Target, the bacteriocin (Lactococcin_972) from Saccharomonospora, possibly one domain of it: MRVKKLMASAVVAGALTTGVGALSVPAFAESAQAQGDVSTMACGVRAWEPTVSGGTLTGRTGRGGCTTRTTYLWSQVKRDINNWPDRVHGENYRTYVVNAYVDARGGCGPAARHYTEGWATSGGADESGHPWRC
Starting binder, a nanobody, with each chain numbered sequentially as shown: QVQLVESGGGLVQPGGSLRLSCAASGIDFSSSLVGWYRQAPGKQRELVARSLTVRVIEYADSVKGRFTISRDNDKSTVYLQMNSLKPEDTAVYYCNIYYVNKAAKEVENSWGQGTQVTVSS

Co-folded model of the target and the binder:
């Protein structure tokens, strides 16, 4: 079976895009791609470790690999407090999504361990590692 | 072992007020989606109010402006303040919590036992 001609449509666009792959993308969008992709997982939820930019904590949660909508997709960015209820620094949600990301944002407080906790009404839940932040 | 204990129901005259409480144990309350539902005899259980975040709250149209949901994460308790009560508010009121089962990495749903609210002259 012969491979069809490589028309300029796919190959040229792909190669030229790769050849000029120095396009400026927002660091946030690039960080989202670099922090892992939910497209290869079985239906489920993943939480990524919080990042800090300009004194703002961001906790990303993603739902991926699913074929049905979840009513809620939830993210919280929290401070881990020994022997005390953890403090929620930010939270956010999305509704009626199949696969998506949601970012919880909040201001930094004291330097401490922080983490992201995420869940969906269907498709699971996850908790990130607890890196030192702020 | 998630446990939900409702209280605060009772008999009240039209125009009166009640405050329902639901105390939760065995869960991380700060990560939970909490709400109140009600069921009148012969009817399906319906949403009354739900707290998605401390600030993002959903109300049934029939209770907007009269009922207020609130939560105290330190006490693991959700409240429903019911003002300007009407006879059509008569029902068993249930608290409902979606919570994270961290070991299973799943969201689970739990209901309280129910508390009766009766609005009658």
């Amino acid at each position: 079976m012969r491979v069809k001609k490589l028309m300029a449509s796919a190959v040229v666009a792909g190669a030229l895009t790769t050849g000029v792959g120095a396009l400026s993308v927002p660091a946030f969008a690039e960080s989202a791609q670099a922090q892992g992709d939910v497209s290869t997982m079985a239906c489920g939820v993943r939480a990524w470790e919080p990042t800090v930019s300009g004194g703002t904590l961001t906790g990303r949660t993603g739902r991926g690999g699913c074929t049905t909508r979840t009513t809620y997709l939830w993210s919280q960015v929290k401070r881990d407090i020994n022997n005390w209820p953890d403090r929620v620094h930010g939270e956010n949600y999305r509704t009626y999504v199949v696969n998506a990301y949601v970012d919880a944002r909040g201001g930094c407080g004291p330097a401490a361990r922080h983490y992201t906790e995420g869940w969906a009404t269907s498709g699971g839940a996850d908790e990130s590692g607890h890196p030192w932040r702020c | 072992q998630v446990q939900l204990v409702e209280s605060g129901g009772g008999l009240v005259q039209p125009g009166g007020s009640l405050r329902l409480s639901c105390a939760a144990s065995g869960i991380d309350f700060s990560s939970s989606l909490v709400g109140w539902y009600r069921q009148a005899p012969g009817k399906q259980r319906e949403l009354v109010a739900r707290s998605l975040t401390v600030r993002v709250i959903e109300y049934a149209d029939s209770v907007k402006g009269r009922f207020t949901i609130s939560r105290d994460n330190d006490k693991s308790t959700v409240y429903l303040q019911m003002n300007s009560l009407k006879p059509e508010d008569t029902a068993v009121y249930y608290c409902n919590i979606y919570y994270v089962n961290k070991a299973a990495k799943e969201v689970e749903n739990s209901w309280g036992q129910g508390t009766q609210v009766t609005v009658s002259s």

The structures and binding effects described here are all computed estimates, and only experiments could confirm them.

Round 1: positions 50, 105 and 107

For binding to the target, is the variant with lysine in place of Arg50, proline in place of Lys105 and leucine in place of Val107 an upgrade or a downgrade?

Result: A large downgrade, by prediction, so the parent sequence stays. In the parent, Arg50 in CDR2 hydrogen-bonds to target Tyr72 and lies against it. In CDR3, Lys105 pairs with target Asp126 and shares a backbone-to-backbone hydrogen bond with Ala125, while Val107 rests on Trp119. The variant's placement is too uncertain to read new contacts. Proline carries no charge to pair with Asp126, which may contribute, but the three substitutions cannot be separated.

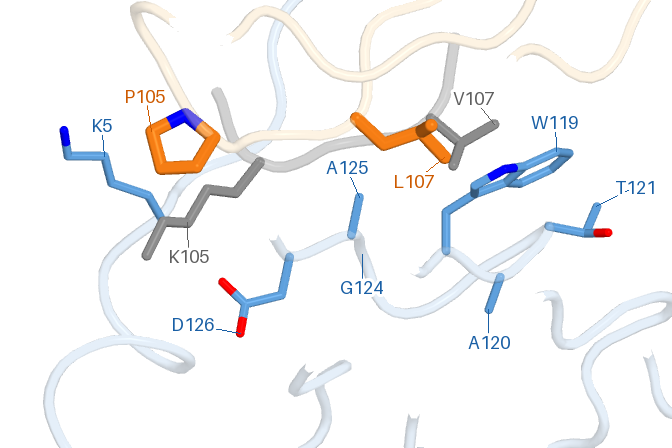
Leucine in place of Val107 and proline in place of Lys105, with the old side chains gray, the new ones orange and target residues, including Trp119, Ala125 and Asp126, blue. Throughout, dashed lines are the polar contacts of just the one model drawn; some don't hold up in repeat predictions, and the text doesn't count them.

Round 2: positions 28, 30, 31 and 105

Is the variant with glycine in place of Asp28, isoleucine in place of Ser30, aspartate in place of Ser31 and alanine in place of Lys105 a stronger binder?

Result: No, it is predicted to be a much weaker binder, and the parent sequence is kept. In CDR1, Asp28 forms a salt bridge with target Lys78, though it also sits near the like-charged Glu117. Ser30 and Ser31 hydrogen-bond with Gln76 and Lys78, and Ser31 also reaches Glu117 and Trp119. Lys105 pairs with Asp126. The model gives no reliable view of the replacements. Glycine and alanine each remove a charge that has an opposite partner on the target, a possible reason for the loss.

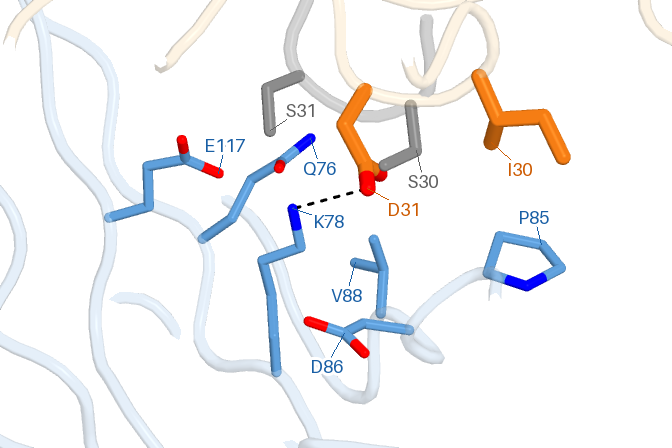
Aspartate in place of Ser31 and isoleucine in place of Ser30, shown near target Gln76, Lys78 and Glu117.

Round 3: positions 54, 102 and 107

How is the thermodynamic favourability of binding affected by glutamate in place of Val54, arginine in place of Lys102 and threonine in place of Val107?

Result: It is predicted to be essentially unaffected, so the parent sequence stays. Val54 in CDR2 gives up its backbone hydrogen bond to target Glu91, and Glu54 finds no lasting partner. In CDR3, Arg102 keeps the salt bridge to Glu127 and adds one to Glu117, though it lies near the like-charged Lys78. Thr107 still rests on Trp119. Elsewhere, Leu52 gains Trp119 and Glu58 gains Tyr72, while Leu33 and Arg50 lose packing against Tyr72. These gains and losses may roughly cancel.

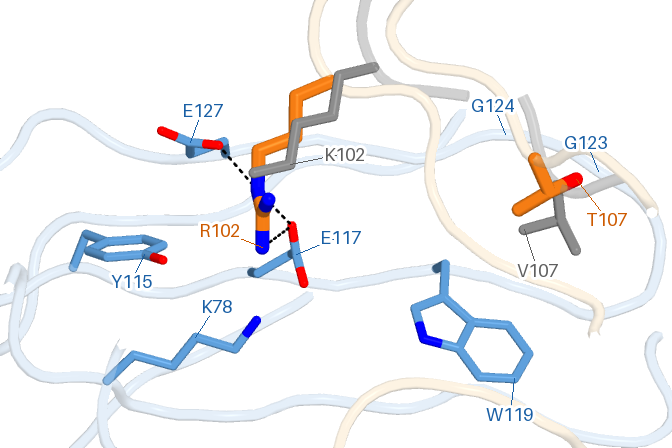
Arginine in place of Lys102 and threonine in place of Val107, with target Lys78, Glu117, Trp119 and Glu127 among the residues drawn.

Round 4: positions 31, 33, 53 and 102

How would aspartate in place of Ser31, isoleucine in place of Leu33, serine in place of Thr53 and glycine in place of Lys102 change the interaction with the target?

Result: They would weaken it greatly, according to the prediction, and the parent sequence carries on. Ser31 supplies several hydrogen bonds, Leu33 sits against target Tyr72 and Trp119, Thr53 touches Trp74 and Glu91, and Lys102 pairs with Glu127. What replaces these contacts is unclear from the model. Glycine has no side-chain charge to offer Glu127, which may be part of the problem.

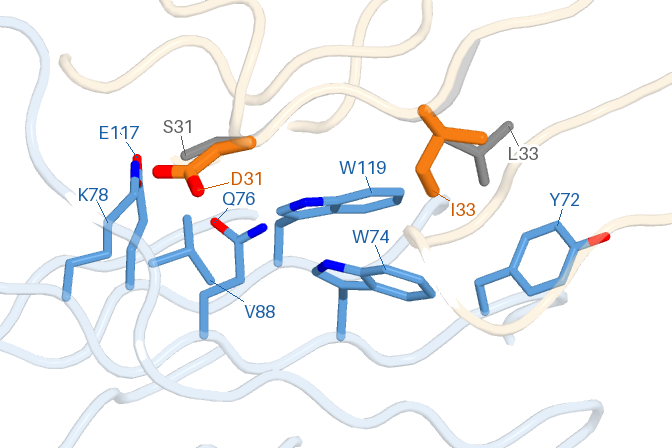
Aspartate in place of Ser31 and isoleucine in place of Leu33, laid onto the earlier design's pose beside target Tyr72, Gln76, Lys78 and Trp119.

Round 5: positions 31, 50 and 106

Would the variant with alanine in place of Ser31, valine in place of Arg50 and aspartate in place of Glu106 outcompete the parent sequence for the target?

Result: Plausibly not; the two are predicted to be evenly matched, and the parent sequence stays. Ala31 keeps only slight contact with target Gln76, Lys78 and Glu117, and Val50 only slight contact with Tyr72. Asp106, however, uses its side chain to hydrogen-bond to the backbone of Gly124, where Glu106 made only light contact. The whole pose shifts: Thr53 gains a hydrogen bond to Glu91 and Val107 touches Gly123, while Ser30 loses its backbone bond to Gln76. The new contacts may compensate for the lost polar ones.

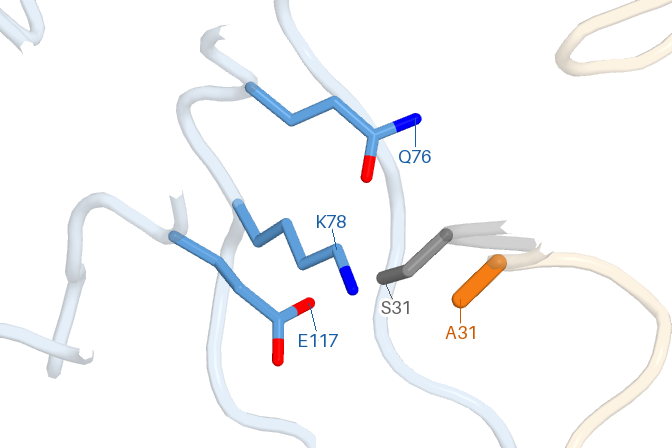
Alanine in place of Ser31, near target Gln76, Lys78 and Glu117.

Round 6: positions 31, 33 and 54

For binding to the target, is the variant with alanine in place of Ser31, tyrosine in place of Leu33 and phenylalanine in place of Val54 an upgrade or a downgrade?

Result: A downgrade, by prediction, leaving the parent sequence in place. Ser31 loses its hydrogen-bonding side chain, Leu33 normally rests on target Tyr72 and Trp119, and Val54 offers a backbone hydrogen bond to Glu91. The variant's own contacts cannot be read with confidence. Alanine at 31 also appears in the evenly matched variant of round 5, so it need not be the main cause; the data do not say which substitution is.

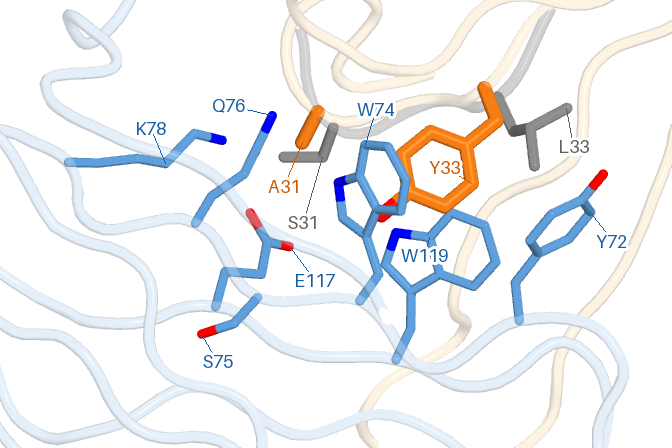
Alanine in place of Ser31 and tyrosine in place of Leu33, laid onto the earlier design's pose near target Tyr72, Trp74, Gln76 and Trp119.

Round 7: positions 100, 102 and 106

Is the variant with isoleucine in place of Val100, arginine in place of Lys102 and lysine in place of Glu106 a stronger binder?

Result: No, it is predicted to bind about as well, and the parent sequence stays. Ile100 keeps Val100's packing on target Trp119 and Ala125 and adds contact with Glu117. Arg102 trades the salt bridge with Glu127 for one with Glu117, again close to Lys78. Lys106 has no lasting contact, but Glu106 had only a light one to lose. Leu52 also reaches Trp119. The modest gain in packing may be too small to matter here.

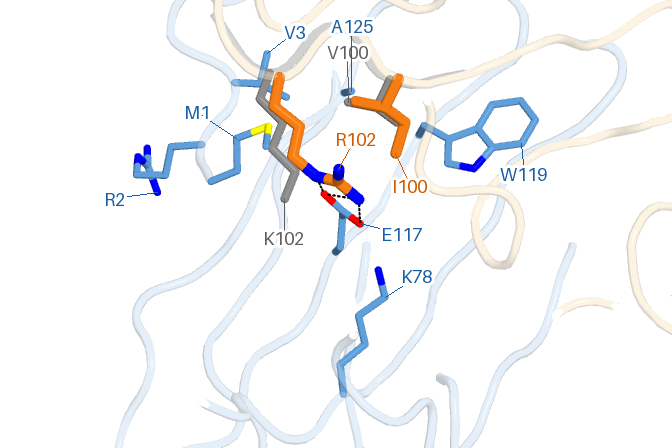
Arginine in place of Lys102 and isoleucine in place of Val100, with target Lys78, Glu117, Trp119 and Ala125 among the residues drawn.

Round 8: positions 52, 100, 102 and 107

How is the thermodynamic favourability of binding affected by isoleucine in place of Leu52, serine in place of Val100, arginine in place of Lys102 and serine in place of Val107?

Result: It is predicted to go down sharply, so the parent sequence remains. Leu52 packs among target Tyr72, Trp74 and Tyr93, while Val100 and Val107 both rest on Trp119. No dependable pose shows what the variant does instead. Serine is smaller and more polar than valine, so it probably covers Trp119 less well at both positions.

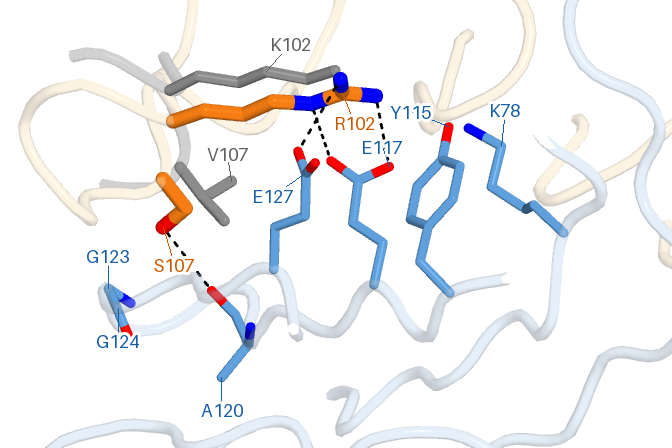
Serine in place of Val107 and arginine in place of Lys102, near target Lys78, Glu117, Gly123 and Glu127.

Round 9: positions 100, 102 and 107

How would isoleucine in place of Val100, arginine in place of Lys102 and threonine in place of Val107 change the interaction with the target?

Result: They would strengthen it, the prediction suggests, and this variant becomes the parent sequence. Ile100 touches target Glu117 as well as Trp119 and Ala125. Arg102 bridges both Glu117 and Glu127 despite nearby Lys78, and Thr107 holds its place on Trp119. Leu52 gains Trp119, and Glu106's side chain hydrogen-bonds to the backbone of Gly124; Ser31 loses its bond to Glu117. Isoleucine's extra bulk may help, though the group shares the credit.

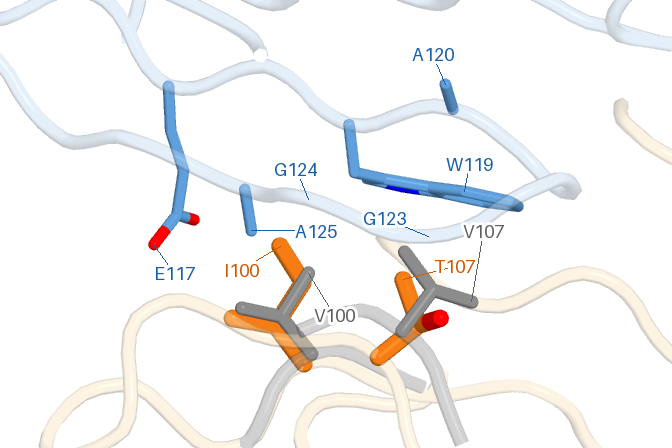
Threonine in place of Val107 and isoleucine in place of Val100, beside target Glu117, Trp119 and Ala125.

Round 10: positions 52, 100 and 105

Would the variant with tyrosine in place of Leu52, tyrosine in place of Ile100 and histidine in place of Lys105 outcompete the parent sequence for the target?

Result: No, plausibly it would lose by a wide margin, on this prediction, and the parent sequence stays. Leu52 lies among target Tyr72, Trp74, Tyr93 and Trp119; Ile100 covers Glu117, Trp119 and Ala125; Lys105 pairs with Asp126. The replacements cannot be placed reliably. Tyrosine is much bulkier than leucine or isoleucine, and may not fit where they did.

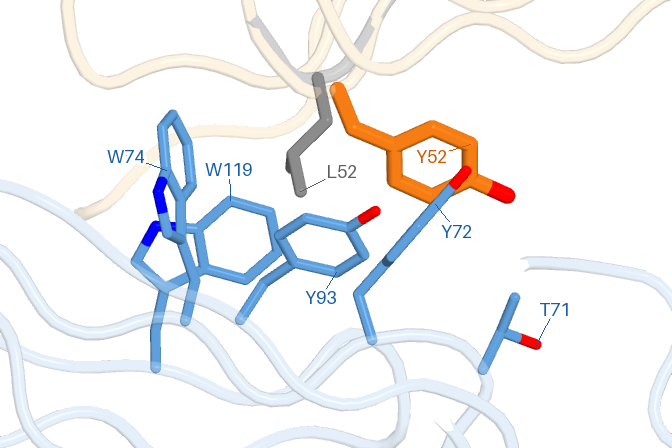
Tyrosine in place of Leu52, laid onto the earlier design's pose near target Tyr72, Trp74, Tyr93 and Trp119.

Round 11: positions 52, 53, 56 and 58

For binding to the target, is the variant with alanine in place of Leu52, lysine in place of Thr53, isoleucine in place of Val56 and aspartate in place of Glu58 an upgrade or a downgrade?

Result: A large downgrade, by prediction; the parent sequence is unchanged. All four sit in CDR2. Leu52 spans four aromatic target residues, Thr53 touches Trp74, Val56 touches Tyr93, and Glu58 only grazes Tyr72 and Tyr96. The variant yields no trustworthy contacts. Alanine's small side chain probably gives up much of Leu52's packing, but the other substitutions may also count.

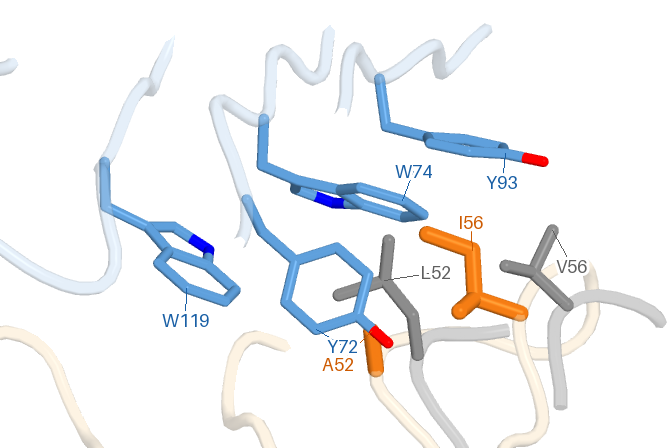
Alanine in place of Leu52 and isoleucine in place of Val56, near target Tyr72, Trp74, Tyr93 and Trp119.

Round 12: positions 28, 33, 56 and 105

Is the variant with glutamate in place of Asp28, isoleucine in place of Leu33, leucine in place of Val56 and methionine in place of Lys105 a stronger binder?

Result: No, it is predicted to be a far weaker binder, so the parent sequence stays. Asp28 pairs with target Lys78, Leu33 rests on Tyr72 and Trp119, Val56 touches Tyr93, and Lys105 pairs with Asp126. The model leaves the new arrangement unresolved. Methionine is uncharged and cannot replace the salt bridge to Asp126, a likely but unproven contributor.

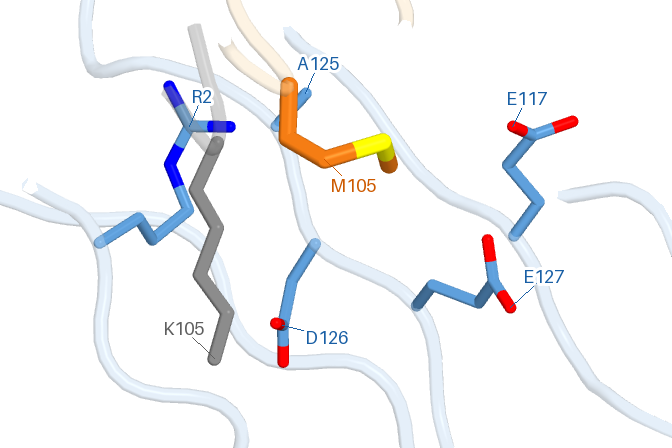
Methionine in place of Lys105, with target Ala125, Asp126 and Glu127 among the residues drawn.

Round 13: positions 34, 58, 98 and 107

How is the thermodynamic favourability of binding affected by alanine in place of Val34, aspartate in place of Glu58, glutamine in place of Tyr98 and valine in place of Thr107?

Result: It is predicted to go down, and the parent sequence is retained. Position 34 has no lasting target contact before or after. Asp58 gains a hydrogen bond to target Tyr72, and Val107 still rests on Trp119. But Tyr98's packing on Trp119 shrinks to slight contact from Gln98, and Glu106 loses its bond to the backbone of Gly124. Glutamine's more polar side chain may suit this surface less well than tyrosine's ring.

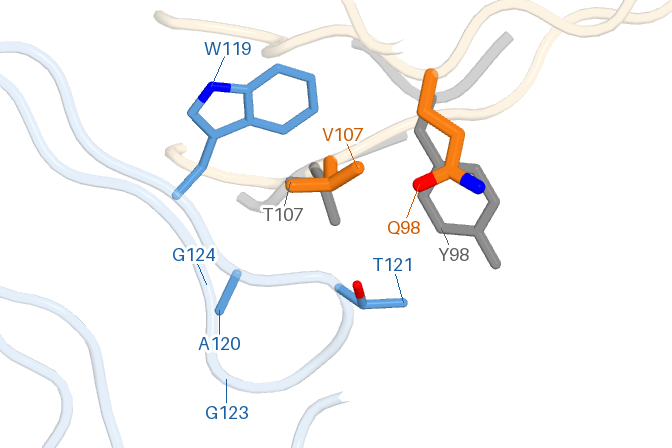
Valine in place of Thr107 and glutamine in place of Tyr98, near target Trp119, Ala120 and Thr121.

Round 14: positions 33, 53 and 54

How would phenylalanine in place of Leu33, asparagine in place of Thr53 and glutamate in place of Val54 change the interaction with the target?

Result: They would strengthen it greatly, by prediction, and this variant becomes the parent sequence. Phe33 packs against target Trp74, Trp119 and Thr121, giving up Leu33's contact with Tyr72. Asn53 stays on Trp74 and adds both packing and a hydrogen bond to Glu91. Glu54 has no lasting contact. Tyr98 and Arg102 gain hydrogen bonds, to the backbone of Ala120 and to Tyr115, while Leu52 loses Tyr93 and Trp119 and Ser31 loses its backbone bond to Trp119. Phenylalanine's aromatic ring probably suits the tryptophans, although the gain belongs to the whole set.

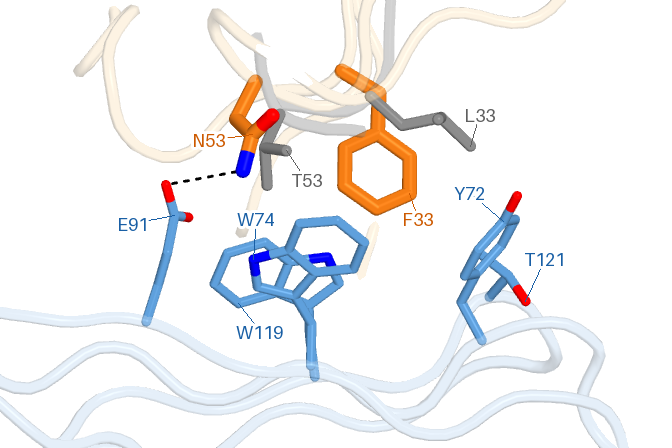
Phenylalanine in place of Leu33 and asparagine in place of Thr53, beside target Trp74, Glu91, Trp119 and Thr121.

Round 15: positions 34, 52, 98 and 104

Would the variant with alanine in place of Val34, methionine in place of Leu52, methionine in place of Tyr98 and leucine in place of Ala104 outcompete the parent sequence for the target?

Result: Yes, plausibly it would, on this prediction, and it becomes the parent sequence. Met52 keeps the packing on target Tyr72 and Trp74. Met98 stays against Thr121 but loses Tyr98's hydrogen bonds to the backbone of Ala120 and Thr121. Positions 34 and 104 make no lasting contact. Phe33 and Val56 both gain Tyr72, while Arg102 loses Tyr115. The added packing may help, but the contacts do not fully explain the gain.

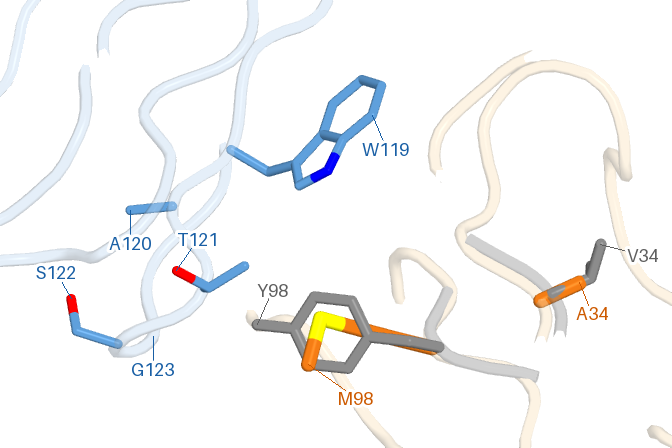
Methionine in place of Tyr98 and alanine in place of Val34, near target Trp119, Ala120 and Thr121.

The overall best

The variant from round 15 is the best of the series, predicted to bind far better than the starting nanobody: QVQLVESGGGLVQPGGSLRLSCAASGIDFSSSFAGWYRQAPGKQRELVARSMNERVIEYADSVKGRFTISRDNDKSTVYLQMNSLKPEDTAVYYCNIMYINRALKETENSWGQGTQVTVSS

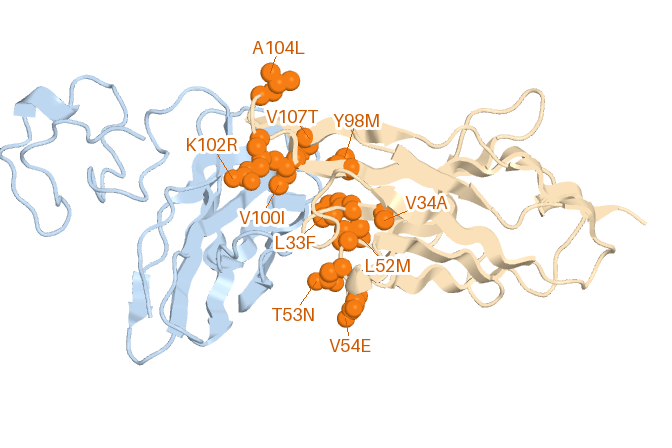
The whole final complex, with the target pale blue, the binder pale orange and the side chains that differ from the start shown as orange spheres.

What this target wants from a binder

The predictions favor a greasy, partly aromatic centre framed by charges. Against target Tyr72, Trp74 and Trp119, they favor phenylalanine at binder position 33 and methionine or leucine at 52; isoleucine at either position appears only in losing groups. Position 100 favors isoleucine, with serine and tyrosine both in losing groups. Position 107 accepts valine or threonine on Trp119, and position 98 does better with tyrosine or methionine than with glutamine.

Around that centre, the predictions favor keeping Asp28 opposite target Lys78, a positive charge at 102 facing Glu127, and Lys105 opposite Asp126. Every replacement of Lys105 falls in a much weaker variant, though always alongside other substitutions. Asparagine at 53 suits Trp74 and Glu91. Ser31 contributes hydrogen bonds, yet alanine there can be tolerated; aspartate appears only in losing groups.

What to avoid, on these predictions, is removing the paired charges or swapping the packing residues for small, polar or poorly fitting ones. Since substitutions were always tested in groups, these remain leanings rather than rules.